# Substitutions in a minibinder against AF_1993

The target was AF_1993, an uncharacterized protein from Archaeoglobus fulgidus. Its site combined an exposed strand, L68 to S72, with a tyrosine-rich N-terminal patch of Y3, Y4, N7 and Y8. Around these lay T35, V59, H62 and the loop residues D64, S73 and N74.

Target sequence: NYYYEANYDKELVAYDEGVFNDRVHFTSELLGPGTYRIIAGGTGIVEDIEIIDRSGNVVAKHEDTTNLLYGSSNSFVVRVNYAPPNPGEEYEATIEIYRYVEK

Starting binder sequence: SRVRIVIKITADSPEEAFRLLMEILRFALELARKLGIAEGYRLKIEDGRFEIEIWVEAEDPEVAEEFAKRLEQLAREIADQMGVKVEITIEVE

Folding the sequences together gives this model.
């Protein structure tokens, strides 16, 4: 995103990838307070991106994007849910999480 | 108790819309800190849209409502001063 990127640097804080044929979850480590970009990619279906608080509660669920710009004043965990495009079909899933810092 | 605030900004200048959005976010973070409440936010800065969605959680529902009221007042006040349009939606969850 041009306007946000022009004002902040970003640091990759999580990356994972794999090939699957069933539903999978990618779950981050506990992330500290801040603003993050969460990019869910690959050839599978991204069902949602969930935000989970320190106690394990889902506090937000995003079903409308695979490129989420999200932040919090507290620590949280990101969980991304993937499904095959068709039952049993092999697919690739990726997740990239960046933290934004002031320039 | 949880309150969701959505602020959509329309301005002639995207640079002004972005500055207003980030000013609102800065105020929201400071207000949440002062009130001792948890908050999260989502930013939509794409395709000419400048939107912020804020969730706040407080044990006392009056505190969450105070947050939303004060944030709305600030956003409308600054938008009026700048001559830009804001659309604000507040939902108690």
């Amino acid at each position: 995103n041009y306007y946000y990127e022009a004002n902040y640097d970003k640091e990759l804080v999580a990356y994972d990838e794999g090939v699957f044929n069933d539903r999978v979850h990618f779950t981050s480590e506990l992330l500290g307070p801040g603003t993050y970009r969460i990019i869910a990619g690959g050839t599978g279906i991204v069902e949602d991106i969930e935000i989970i608080d320190r106690s394990g509660n889902v506090v937000a669920k995003h079903e409308d994007t695979t490129n989420l710009l999200y932040g919090s004043s507290n620590s949280f965990v990101v969980r991304v849910n993937y499904a095959p495009p068709n039952p049993g079909e092999e697919y690739e899933a990726t997740i990239e999480i960046y933290r934004y810092v002031e320039k | 108790s949880r309150v969701r605030i959505v602020i959509k900004i329309t301005a002639d200048s995207p640079e002004e819309a972005f500055r207003l959005l980030m000013e609102i976010l800065r105020f929201a973070l400071e207000l949440a800190r002062k009130l001792g409440i948890a908050e999260g936010y989502r930013l939509k800065i794409e395709d000419g849209r400048f939107e912020i969605e804020i969730w706040v959680e407080a044990e006392d529902p009056e505190v969450a409502e105070e947050f939303a009221k004060r944030l709305e007042q600030l956003a409308r006040e600054i938008a009026d001063q700048m001559g830009v349009k804001v659309e604000i939606t507040i939902e108690v969850e």

The 93-residue binder paired its second strand with the target strand and laid its first helix against the tyrosines. All structures and outcomes described here were computed from predictions of the interface, and none was measured. Each step was compared with the parent sequence, meaning the best design up to that point.

## 1. F50E

The first substitution put glutamate in place of F50, a residue of the binder's third strand that rested against target Y3. The variant ranked far worse, and the parent sequence stood. The complex could not be modelled with confidence, so there were no new contacts to interpret. Presumably a charged carboxylate was a poor replacement for a ring covering the tyrosine.

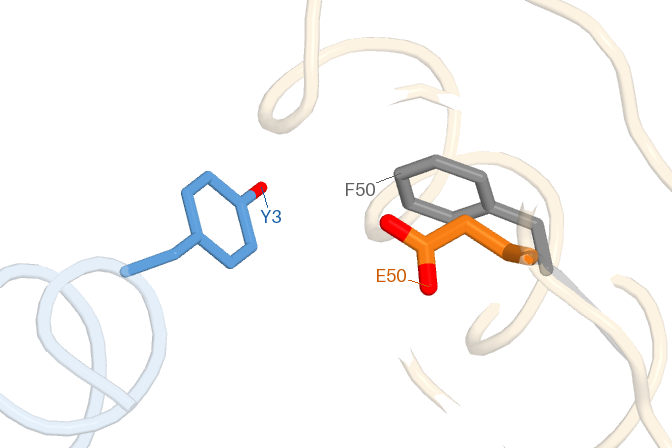
F50E beside target Y3, with the old side chain in gray, the new one in orange and the target in blue. These views use one predicted model apiece and draw its polar contacts as dashes; the text goes by what most predictions agree on, which may be fewer bonds.

## 2. F18N

On the binder's first helix, F18 touched target Y3, Y4 and N7. Changing it to asparagine gave a far poorer predicted binder, which was dropped. Again no reliable placement emerged. A small polar amide probably could not supply the broad nonpolar surface that phenylalanine had offered the target helix.

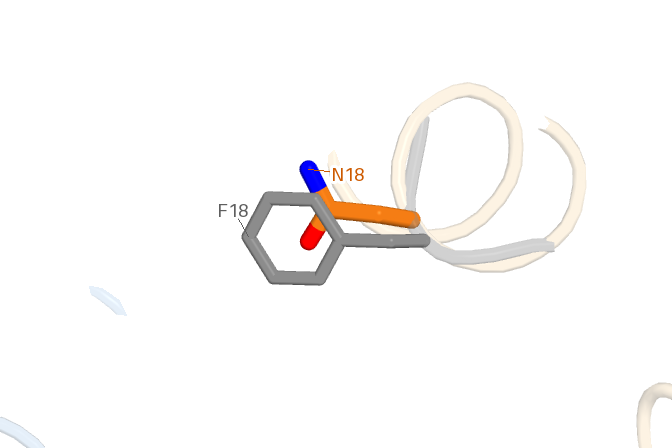
F18N, with the old binder laid onto the new pose and no target residue near enough to draw.

## 3. Y41F

Y41F removed a single hydroxyl from the binder's second strand. The tyrosine had hydrogen-bonded to target T35, lain against T35, G71 and S72, and paired its backbone with G71. The substitution was computed to be strongly unfavorable and was not kept. The binding geometry became uncertain. Since the ring remained, the likely cause was the loss of hydrogen bonding by the hydroxyl.

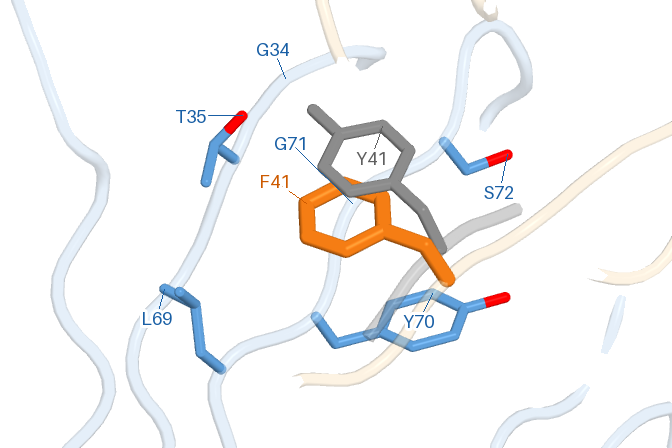
Y41F among target G34, T35 and L69 to S72.

## 4. E39I

Binder E39, here replaced by isoleucine, made backbone hydrogen bonds to target S72 and S73 and also leaned on S73. The variant ranked better and became the parent sequence. I39 kept the hydrogen bonds but lost the packing, so the contacts did not explain the gain. One possibility is that a beta-branched residue steadied the strand in its pairing conformation.

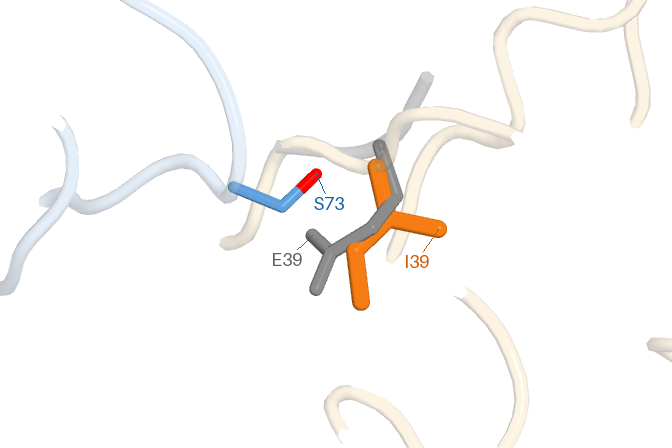
E39I next to target S73.

## 5. M22W, I39H and R42F

This step changed three binder residues. M22 had touched target Y4 and Y8, while I39 held S72 and S73 through its backbone. R42 had hydrogen-bonded to H62, packed against H62 and L68, and formed a salt bridge with D64.

The combination was predicted to bind far worse and was discarded. It yielded no trustworthy model of the complex. Phenylalanine could not have reproduced the arginine's polar bonds, and tryptophan may have crowded the tyrosines, but no single substitution could be blamed.

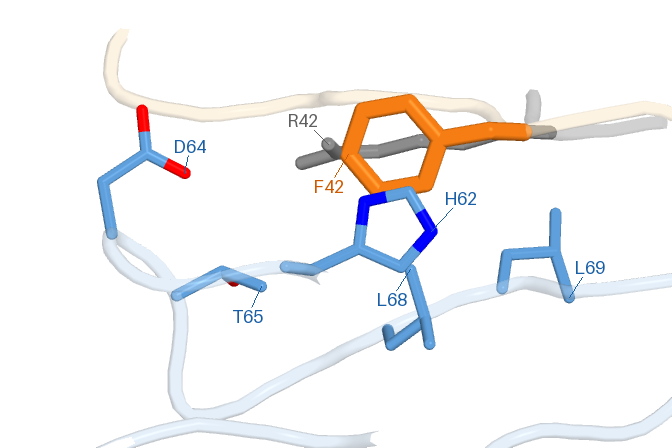
R42F with target H62, D64, T65, L68 and L69.

## 6. M22N, A38N and R42Q

Amide side chains went into three binder positions. M22 had sat against target Y4 and Y8, A38 had only grazed S73 and N74, and R42 had engaged H62, D64 and L68. The result ranked worse, leaving the parent sequence in place.

N22 scarcely reached the two tyrosines, and Q42 retained H62 and L68 but lacked the salt bridge to D64. Those losses may have outweighed the additions: N38 hydrogen-bonded to S73 and touched N74, and binder I45 reached Y3.

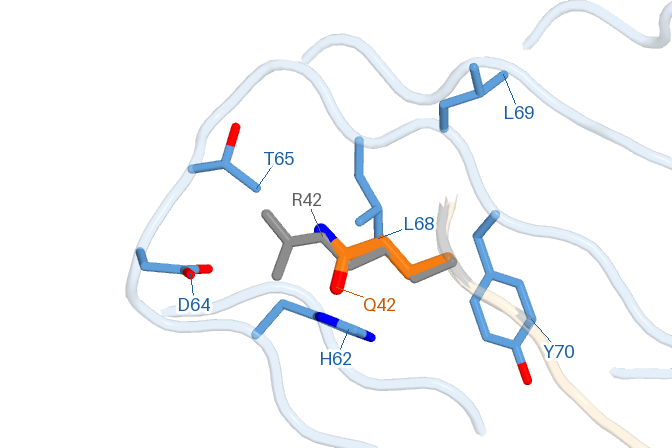
R42Q near target H62, D64, T65 and L68 to Y70.

## 7. F18W, M22D and L29H

All three substitutions fell on the binder's first helix, where F18 met target Y3, Y4 and N7, M22 met Y4 and Y8, and L29 met S73. Together they were predicted to be harmless but no help, and were not carried forward.

W18 kept the old partners and added Y8, D22 hydrogen-bonded to Y8, and H29 still touched S73. Elsewhere, binder R26 gained a hydrogen bond to Y8 and a salt bridge with E102, and I45 shifted its packing from N1 to Y3. Binder P14 and W55 lost contact with Y3 and Y70, respectively. Gains and losses apparently balanced.

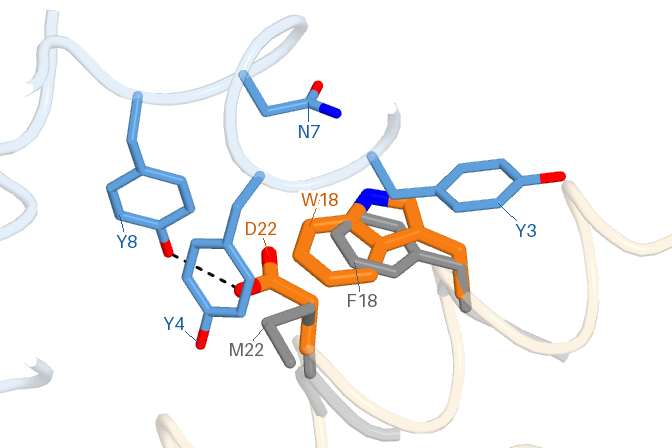
F18W and M22D facing target Y3, Y4, N7 and Y8.

## 8. M22E, A38F and G40R

Binder M22, the neighbor of target Y4 and Y8, was changed along with two small strand residues. A38 had lightly brushed S73 and N74, and G40 had done the same at Y70 to S72. This variant was a better predicted binder, and all three substitutions entered the parent sequence.

E22 hydrogen-bonded to Y8, F38 lay over S73 and N74, and R40 stretched across V59 and Y70, hydrogen-bonding to the latter. Binder I45 picked up L69, while R2 lost its bond to the V59 backbone and W55 lost Y70. Filling the space beside the strand plausibly helped, although the individual contributions were not separated.

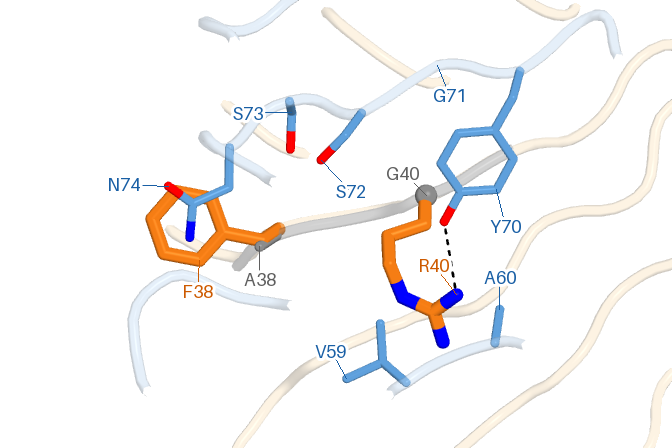
G40R and A38F against target V59, A60 and Y70 to N74.

## 9. I37T

Threonine replaced I37, a binder loop residue in marginal contact with target S73. The ranking was essentially unchanged, so isoleucine stayed. T37 was just as peripheral, which probably explains the indifference. Binder R2 regained its bond to the V59 backbone, and I45 lost its packing with Y4 and L69.

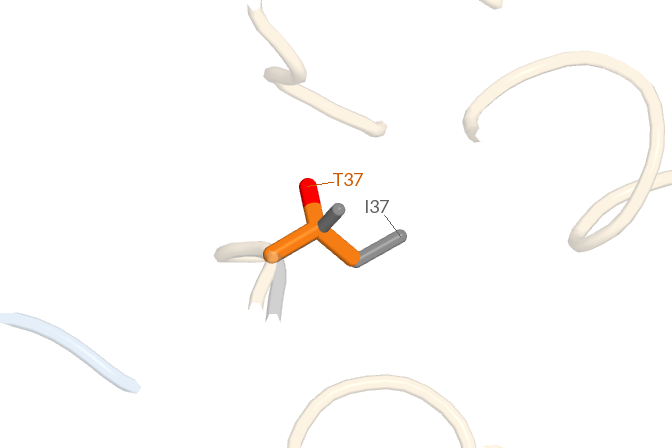
I37T, with no target residue close enough to be shown.

## 10. L43V

L43V shortened a binder strand residue that packed against target Y4 and L69 and paired its backbone with L69. The variant was predicted to bind about as well as the parent sequence and was not adopted. V43 kept both interactions with L69 but no longer reached Y4, and binder I45 lost L69. New packing of binder E22 against Y8 and L29 against S73 may have compensated.

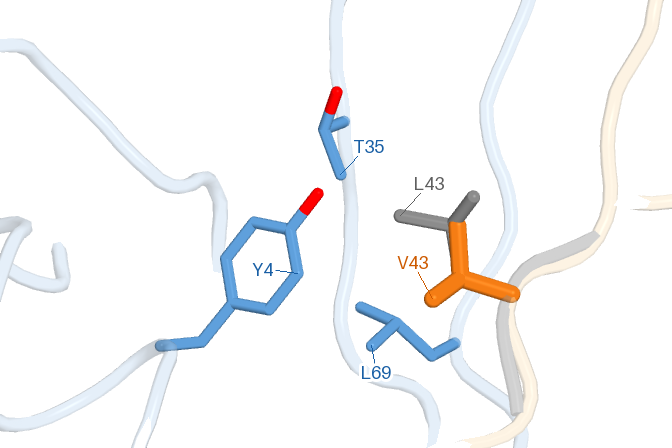
L43V with target Y4, T35 and L69.

## 11. L43M

The same leucine, spanning target Y4 and L69, was next exchanged for methionine. This was computed to be neutral, and leucine remained. M43 preserved both side-chain contacts and the backbone pairing, and the extra packing by binder E22 and L29 reappeared. A flexible hydrophobic chain of similar size seemed to do the same job.

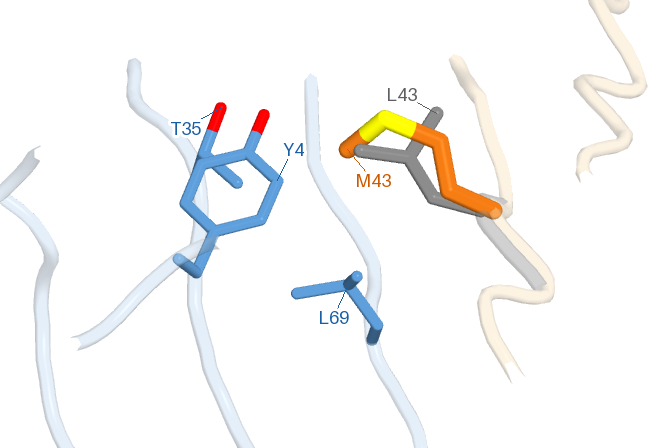
L43M beside target Y4, T35 and L69.

## 12. L43I

L43I moved the branch point of the side chain lying against target Y4 and L69. It was predicted to be helpful and joined the parent sequence. I43 made the same contacts as leucine. As with valine, binder E22 and L29 gained packing and I45 lost L69, so those shifts alone did not account for the improvement. Isoleucine may have combined valine's strand preference with enough length to reach Y4.

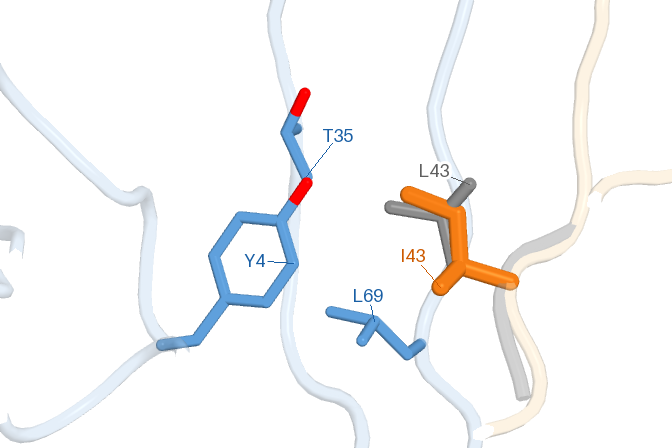
L43I alongside target Y4, T35 and L69.

## 13. R40Y

Tyrosine took the place of binder R40, which covered target V59 and Y70 and hydrogen-bonded to Y70. The two designs ranked about equally, and arginine was retained. Y40 touched I51, V59, Y70 and S72 but lacked the hydrogen bond. Binder R2 bonded to the V59 backbone again and R42 reached Y70, while binder E57 came near the like-charged target D53. The wider packing was perhaps offset by the lost bond and this repulsion.

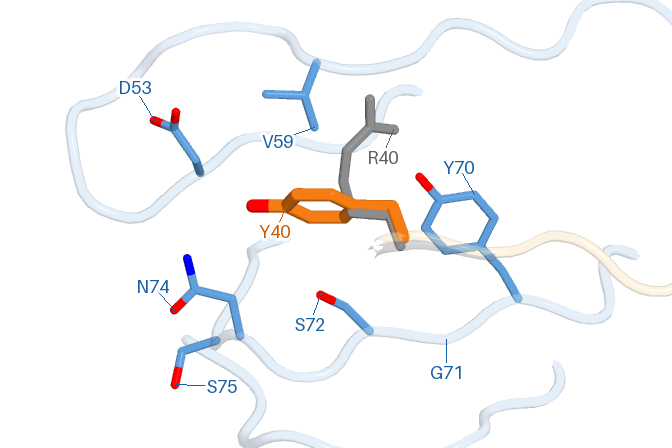
R40Y amid target residues including D53, V59, Y70 and S72.

## 14. I43G

I43G removed the binder side chain that contacted target Y4 and L69. The substitution was predicted to be very harmful and was rejected. G43 kept only the backbone pairing with L69. The helix contacts also rearranged: binder F18 left Y4 and N7 for N1, P14 lost Y3, and E22 engaged Y3. Glycine likely left a cavity and loosened the strand, whereas even valine had supplied enough bulk.

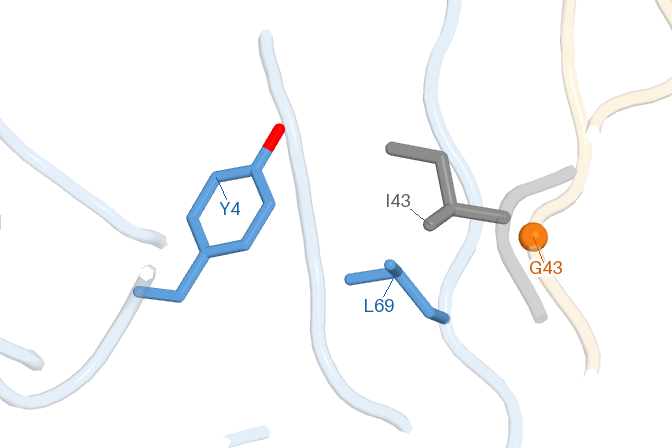
I43G opposite target Y4 and L69.

## The final design and what the target favors

The best design came from step 12 and carried M22E, A38F, E39I, G40R and L43I. It ranked far better than the start, and its interface was predicted with confidence.

Final binder sequence: SRVRIVIKITADSPEEAFRLLEEILRFALELARKLGIFIRYRIKIEDGRFEIEIWVEAEDPEVAEEFAKRLEQLAREIADQMGVKVEITIEVE

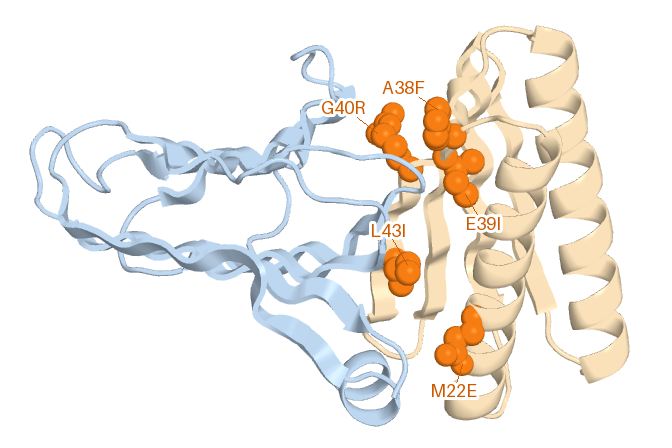
The final complex, with the target in pale blue, the binder in pale orange and side chains that differ from the start as orange spheres.

The predictions favored a binder strand whose positions 39, 41 and 43 paired with the backbone of target S73, G71 and L69. Position 41 needed its tyrosine hydroxyl, which in the final model had T35 and the G34 backbone as partners. Position 43 called for a hydrophobic side chain, with isoleucine the best tried, and isoleucine also outranked glutamate at 39. Against the target's N-terminal tyrosines, the models preferred aromatic rings at binder positions 18 and 50.

Around this core, binder position 40 accepted either arginine or tyrosine over target V59 and Y70. Binder R42 and K44 supplied positive charge beside D64, E22 bonded to Y8, and F38 covered N74, although 22, 38 and 42 were varied only in combinations and 44 not at all. The predictions argued most clearly against a small polar residue at 18, an acid at 50, loss of the hydroxyl at 41 and glycine at 43.